Scientist: The target is a heme NO-binding domain-containing protein from Moraxellaceae, with this sequence: MSFNFYAISRFKNSEAIFDAKWTNIANFIENIGIENINDYLIVENDFIDFLRMFYTDSSTIPQEKYGLSLLGFCINVHDLKSFGEKHFYGLEGVETRLYRLAKLNINYIPEDDLNFLLRCWVRDLCSIYFFEVGTGSFLRSSDESFTFTMMLRENIEISDIFEPVDNVYIHEALDPDR

The starting minibinder is: MIMIYFGLSEDELAIKVGKIVVKVYAKALKEQTGAKLTLDEARAYYRFAIGGNPEKDPTEEEYKELIKQ

Colleague: All structures and binding effects here are computed rather than measured.

Scientist: In the binder, Met1 touches target Phe131, Phe6 lies against Val77, Leu98, Tyr99 and Ala102, Leu13 meets Asn76 and Tyr129, and Gln32 meets Leu68. Can M1F/F6Y/L13Q/Q32E out-bind the starting design?

Colleague: No, it is predicted to tie. Phe1 adds target Gly72 and Gln13 hydrogen-bonds to the Ser127 backbone, but Tyr6 keeps only Val77. Gains and losses may cancel.

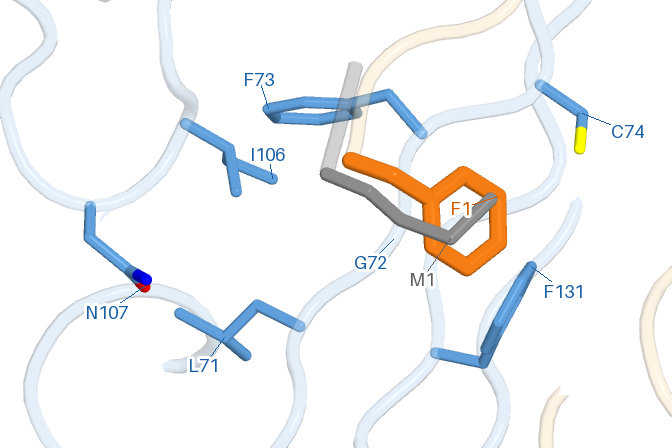
M1F near target Gly72 and Phe131, with the old side chain gray, the new one orange and target residues blue. Throughout, dashed lines are the polar contacts of just the one model drawn; a bond that most other predictions lack is treated as absent in the text.

Scientist: Binder loop residue Leu8 touches target Asn76, while Ala49 in the second helix sits against Phe138 and hydrogen-bonds through its backbone to Tyr129. Is binding better with L8F/A49L?

Colleague: No, far worse in the prediction, with no reliable pose. Larger side chains may crowd these sites, though neither is tested alone.

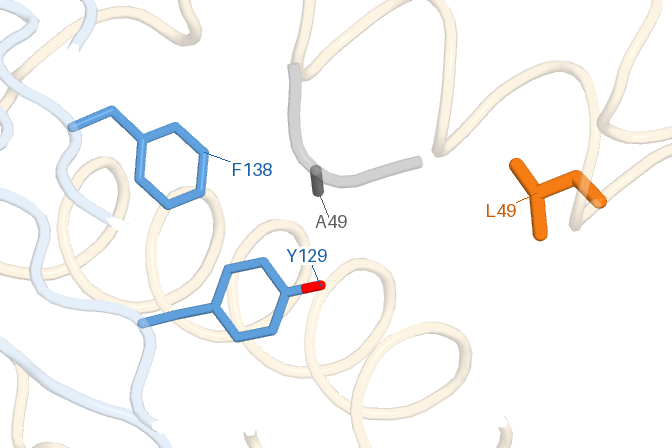
A49L overlaid on the earlier pose, beside target Tyr129 and Phe138.

Scientist: On the binder's strand, Ile2 contacts target Phe73, Ile106 and Ile109, and Tyr5 pairs backbones with Ile75 and Val77. Ala14 grazes target Tyr129, and Glu41 grazes Met1 and Arg153. Does I2V/Y5L/A14V/E41N improve binding?

Colleague: No, it makes predicted binding worse. Valine might fill that hydrophobic patch less well, but the placement is too uncertain to tell.

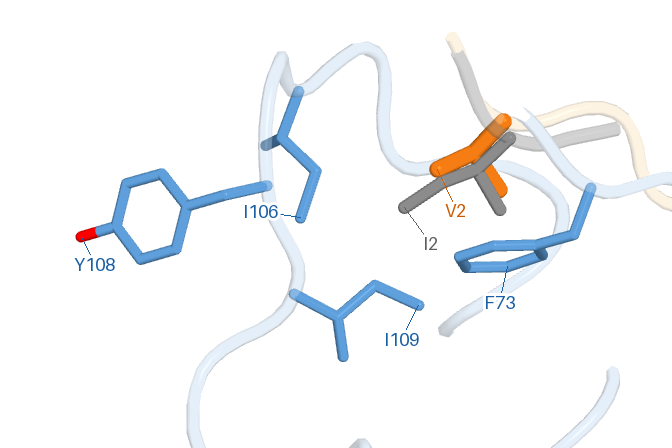
I2V near target Phe73, Ile106 and Ile109.

Scientist: Binder Met3 pairs with the target's strand and touches Cys74. Can M3F/Y5R/L13R/E41R, which also replaces the strand's Tyr5 and the Leu13 lying against target Tyr129, beat the start?

Colleague: No, it falls far short computationally and finds no dependable pose. Three new arginines may bring too much charge to a largely nonpolar interface.

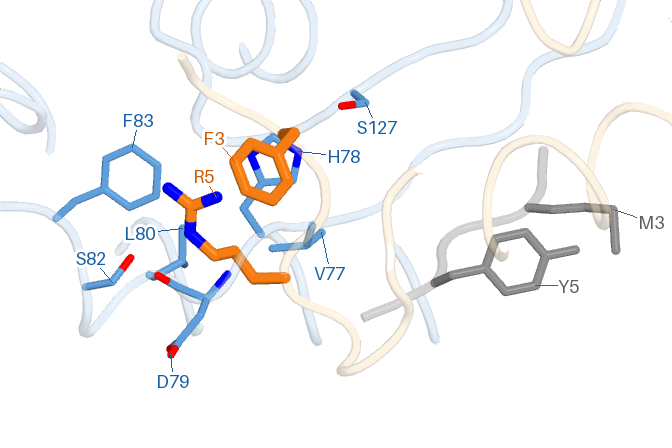
M3F and Y5R overlaid on the earlier pose, near target Val77, His78 and Asp79.

Scientist: Binder Phe48 nestles among target Phe5, Phe138, Arg140 and residues 149 to 151. Glu10 hydrogen-bonds to target His78 and Ser127, Leu8 meets Asn76, and Gly51 brushes Arg140. Does the binder do better with L8P/E10D/F48Y/G51E?

Colleague: No, it is predicted to do far worse, and its position is unresolved. Proline could distort the loop, or tyrosine's hydroxyl could be unwelcome in the pocket.

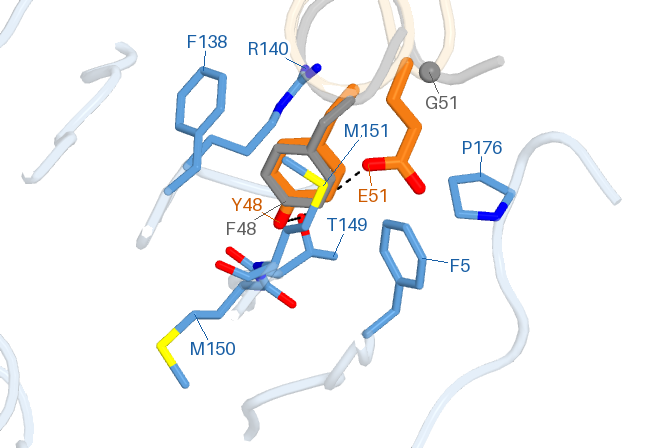
F48Y and G51E near target Phe5, Phe138, Arg140 and Met151.

Scientist: Along the binder's first helix, Val17 touches target Cys74, Tyr129 and Phe138, Ile20 grazes Cys74, and Val21 meets Phe131 and Phe138. Binder Arg47 rests against Asp177. Does V17I/I20V/V21I/R47N help?

Colleague: No, modelled binding gets worse. Both isoleucines lose target Phe138, and Val20 and Asn47 make no lasting contact. The extra bulk may shift the helix.

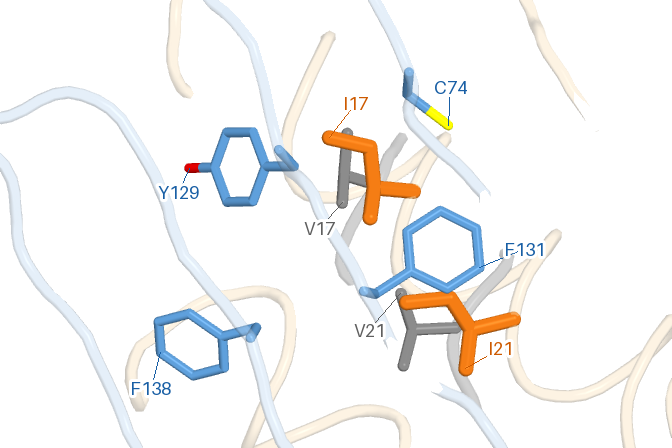
V17I and V21I beside target Cys74, Tyr129, Phe131 and Phe138.

Scientist: F6Y/L13P/V21Y/F48L changes the binder's contacts with target Leu98, Tyr129, Phe131 and the Phe138 pocket, respectively. Can it out-bind the start?

Colleague: No, it is expected to fall far short, with no trustworthy pose. Proline probably disrupts the first helix, and leucine may underfill the pocket.

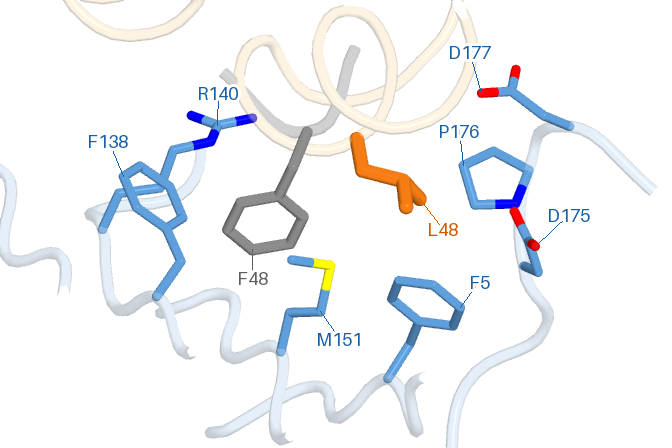
F48L near target Phe5, Phe138, Arg140 and Met151.

Scientist: E10M/E41L/R47H/A49R replaces the binder residues beside target His78, Arg153, Asp177 and Phe138, respectively. Is binding better?

Colleague: No, far worse by prediction, and no clear pose emerges. Methionine cannot make Glu10's hydrogen bonds, and arginine may be too large for the space Ala49 occupies.

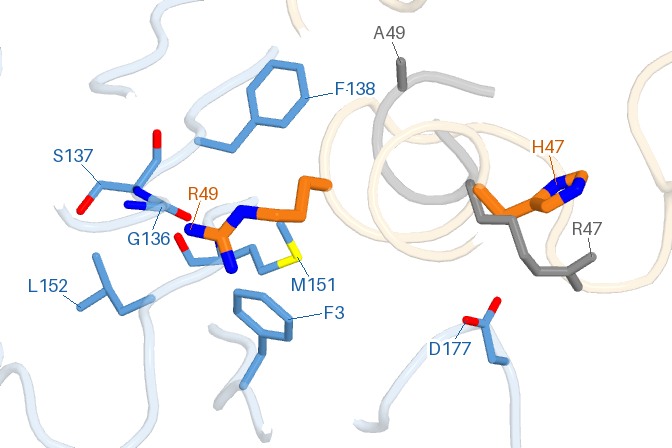
A49R and R47H overlaid on the earlier pose, near target Phe138, Met151 and Asp177.

Scientist: Binder Tyr25 lies against target Val133 and Gly136, hydrogen-bonding to the Val133 backbone, while Leu8 touches Asn76. Does L8M/Y25K improve binding?

Colleague: No, it makes computed binding far worse, leaving the pose in doubt. A charged lysine may be a poor replacement for a ring on that nonpolar surface.

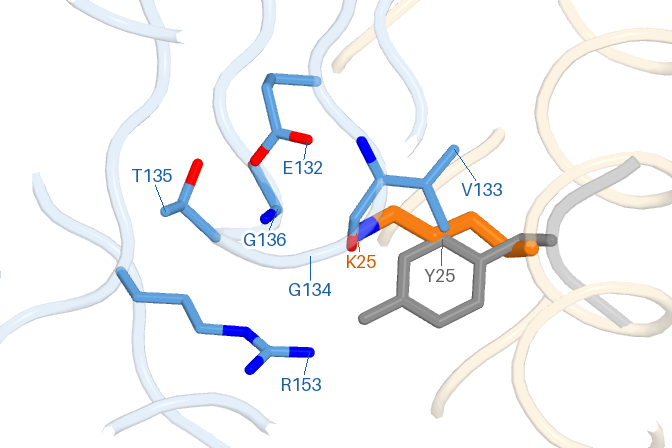
Y25K overlaid on the earlier pose, near target Val133 and Gly136.

Scientist: Binder Ile4 contacts target Ile75, Leu101 and Ala102. Nearby, Phe6 reaches the same target helix, Met3 touches Cys74, and Ala14 grazes Tyr129. Can M3V/I4W/F6Y/A14F beat the start?

Colleague: No, the prediction is a tie. Trp4 adds target Val77 and Leu98, but Tyr6 loses Leu98 and Ala102, and Val3 loses Cys74. Phe14 finds no steady partner. The tryptophan seems mostly to take over surface that Phe6 covered.

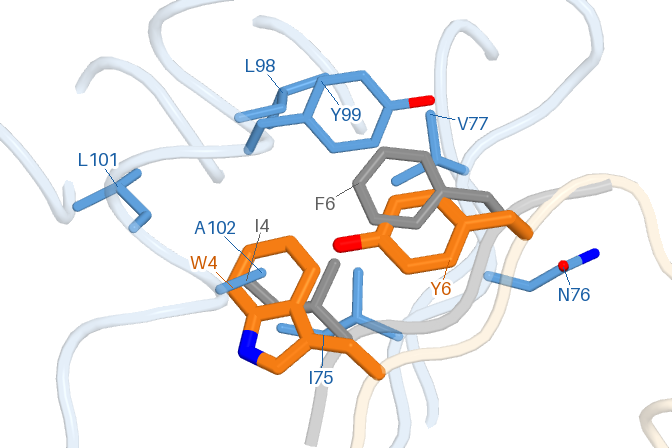
I4W and F6Y beside target Val77, Leu98, Tyr99 and Ala102.

Scientist: Binder Ala44 touches target Phe3, and Leu29 brushes Leu68. Does the binder do better with M1F/F6S/L29E/A44F, which also alters the contacts with target Phe131 and the Leu98 helix?

Colleague: No, about the same in the model. Phe44 adds target Phe5 and Met151, and Phe1 adds Gly72. Ser6 keeps only Tyr99, now with a hydrogen bond, and Glu29 loses touch. Added packing may offset the missing ring.

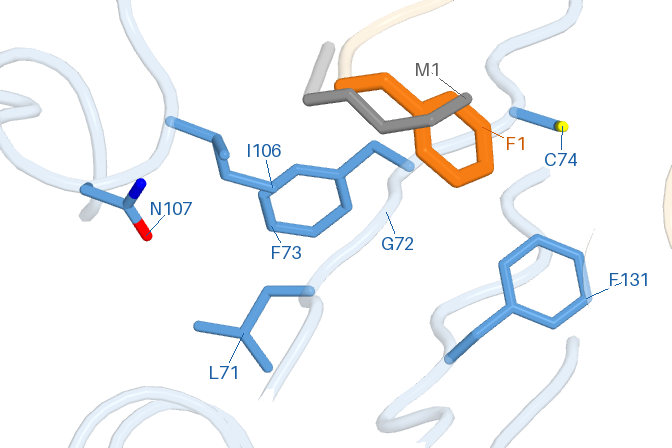
M1F beside target Gly72, Phe73 and Phe131.

Scientist: Binder Leu13 rests on target Asn76 and Tyr129, and Gln32 on Leu68. Does L13F/Q32Y improve binding?

Colleague: Yes, by a large predicted margin, making this the best design so far. Phe13 keeps both partners and adds target Cys74, Ile75 and Ser127, while Tyr32 still touches only Leu68. A broad ring covering the target's sheet is the likelier cause, although the substitutions arrive together.

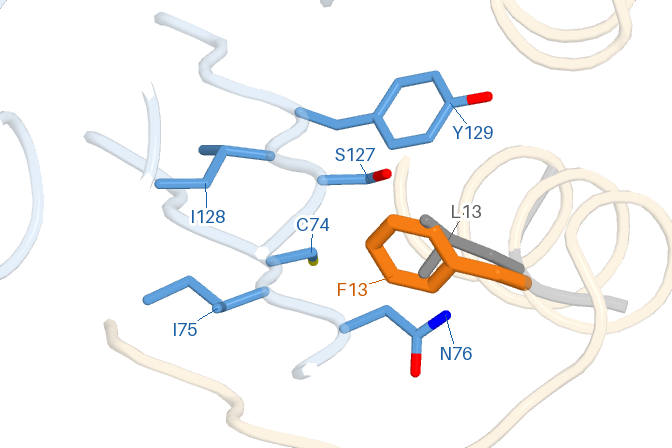
L13F against target Cys74, Ile75, Asn76, Ser127 and Tyr129.

Scientist: In that design, Tyr25 hydrogen-bonds to the target's Glu132 backbone, Glu10 bonds to His78 and Ser127, Tyr32 touches Leu68, and Arg47 skims Asp177. Can E10D/Y25M/Y32Q/R47H out-bind it?

Colleague: No, they tie in the prediction. The shorter Asp10 loses its bonds, Met25 lies against target Phe131 and Val133, and His47 hydrogen-bonds to Asp177. Restoring Gln32 without an evident cost also points toward Phe13 as the source of the earlier gain.

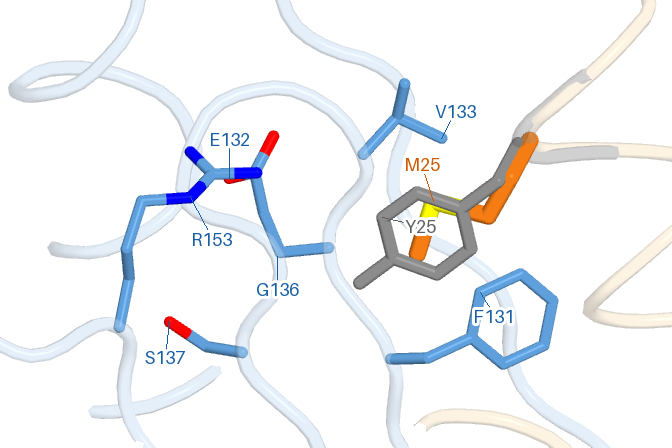
Y25M near target Phe131, Glu132 and Val133.

Scientist: Binder Ile4 and Phe6 sit against the target helix carrying Ala102, Arg47 skims Asp177, and Phe48 fills its pocket. Is binding better with I4S/F6Y/R47A/F48W?

Colleague: No, it is predicted to be far worse. Ser4 and Ala47 hardly reach the target, and Tyr6 loses Leu98 and Ala102. Trp48 loses target Arg140, Thr149 and Met150, along with the backbone hydrogen bond to Arg140. Two hydrophobic anchors appear to weaken together.

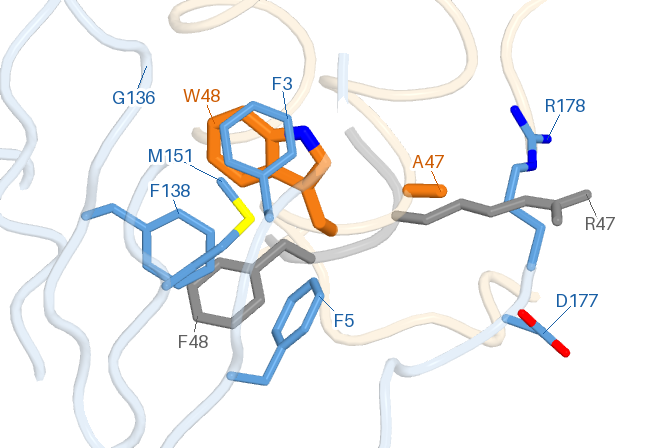
F48W and R47A near target Phe5, Phe138, Met151 and Asp177.

Scientist: Binder Met3 touches target Cys74, while loop residue Pro58 has no regular partner. Does M3F/P58L improve binding?

Colleague: No, it is roughly neutral as modelled. Phe3 keeps the Cys74 contact and the backbone bonds to target Phe73 and Ile75, while Leu58 stays clear. The backbone probably matters most at position 3.

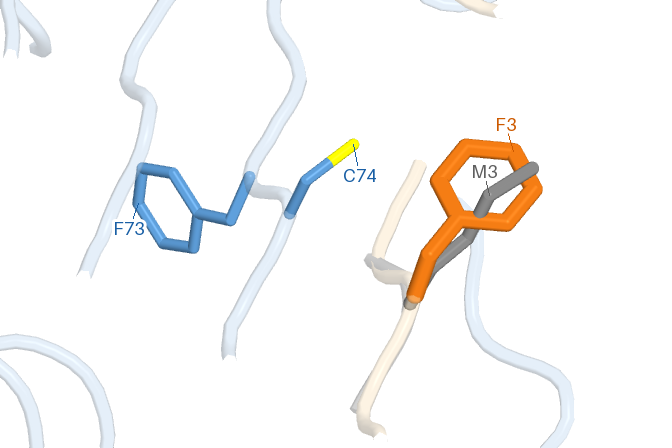
M3F beside target Phe73 and Cys74.

Scientist: Binder Tyr5 pairs with target Ile75 and Val77, and Ile67 in the third helix is off the interface. Can Y5W/I67L beat the best design so far?

Colleague: No, a tie is predicted. Trp5 preserves the pairing and reaches target Cys74, apparently for little benefit. Leu67 remains uninvolved.

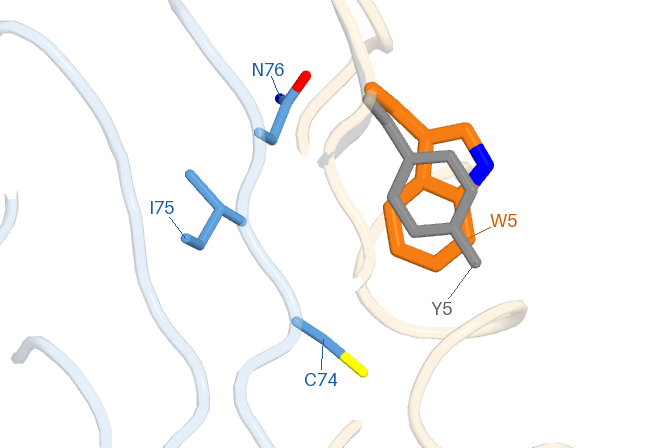
Y5W beside target Cys74, Ile75 and Asn76.

Scientist: Binder Gly18 and Ala26 make no consistent target contact, Tyr5 pairs with the target's strand, and Leu8 touches Asn76. Does the binder do better with Y5W/L8M/G18A/A26V?

Colleague: Yes, predicted binding is better, and this becomes the best design so far. Trp5 again reaches target Cys74, Met8 keeps only the backbone bond to Asn76, and Glu10 gains a bond to Asn76. Ala18 and Val26 stay off the target, so contacts explain little. Replacing glycine with alanine may steady the helix. Met8's presence here also makes Y25K the likelier culprit in L8M/Y25K.

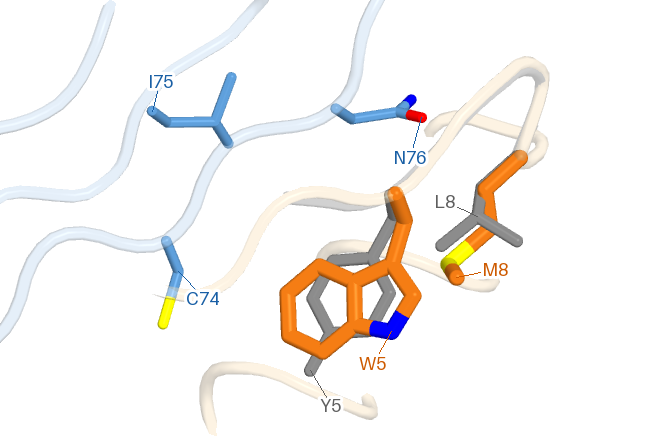
Y5W and L8M near target Cys74, Ile75 and Asn76.

Scientist: Binder Phe13 spans target Cys74 to Asn76, Ser127 and Tyr129. Tyr32 now grazes target Tyr66, Ala44 touches Phe3, and Gly52 brushes Pro176 and Asp177. Does F13R/Y32D/A44E/G52F improve binding?

Colleague: No, it makes predicted binding far worse. Arg13 hydrogen-bonds to target Ser127 and Tyr129 but gives up Cys74 and Ile75, and binder Glu10 loses its bonds to Asn76 and Ser127. Asp32 loses contact, Glu44 puts charge against target Phe3, and Phe52 settles against Pro176 and Asp177. The new interactions seem unable to replace the ring's packing.

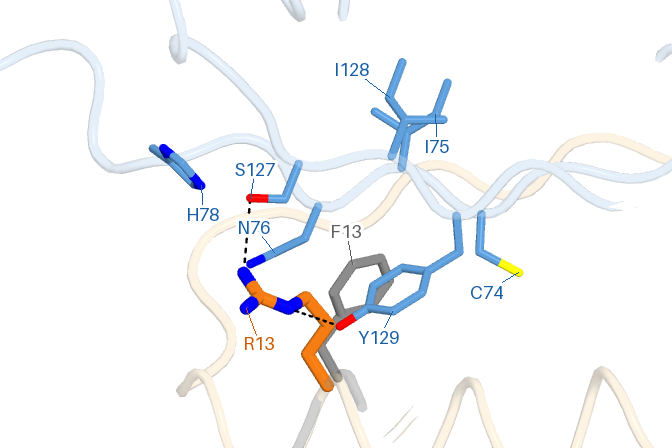
F13R near target Cys74, Asn76, Ser127 and Tyr129.

Scientist: Which design comes out best overall?

Colleague: The one carrying Y5W/L8M/L13F/G18A/A26V/Q32Y. It is predicted to bind far better than the start, with a confidently modelled interface: MIMIWFGMSEDEFAIKVAKIVVKVYVKALKEYTGAKLTLDEARAYYRFAIGGNPEKDPTEEEYKELIKQ

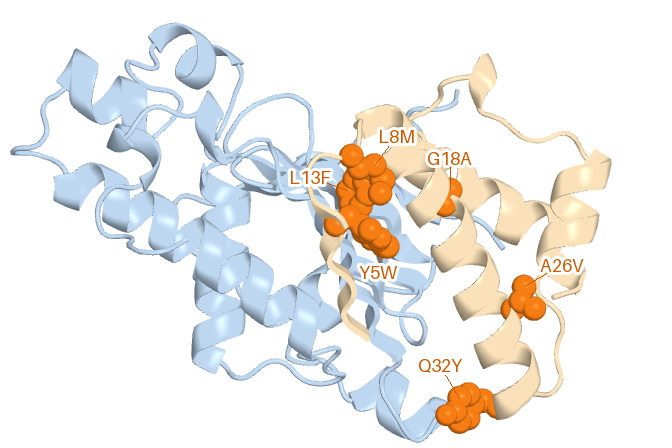
The final complex, with the target pale blue, the binder pale orange and side chains that differ from the start as orange spheres.

Scientist: What does this target want from a binder?

Colleague: The predictions favor a binder strand that pairs with target Leu71, Phe73, Ile75 and Val77, with hydrophobic side chains at binder positions 2 and 4 and an aromatic at 5. Positions 1, 3 and 6 tolerate more variety.

On the binder's first helix, they favor phenylalanine at 13, valines at 17 and 21, and tyrosine or methionine at 25. Glu10 supplies hydrogen bonds, though some variants lose them without evident cost. On the second helix, they favor Phe48 in the pocket around target Phe5, Phe138 and Met151, with a small alanine at 49.

Every variant that replaces Phe48, enlarges Ala49, introduces proline at 8 or 13, or puts positive charge at 13 or 25 is predicted to bind far worse. Those substitutions always come with others, so individual blame is uncertain, but the predictions favor avoiding them.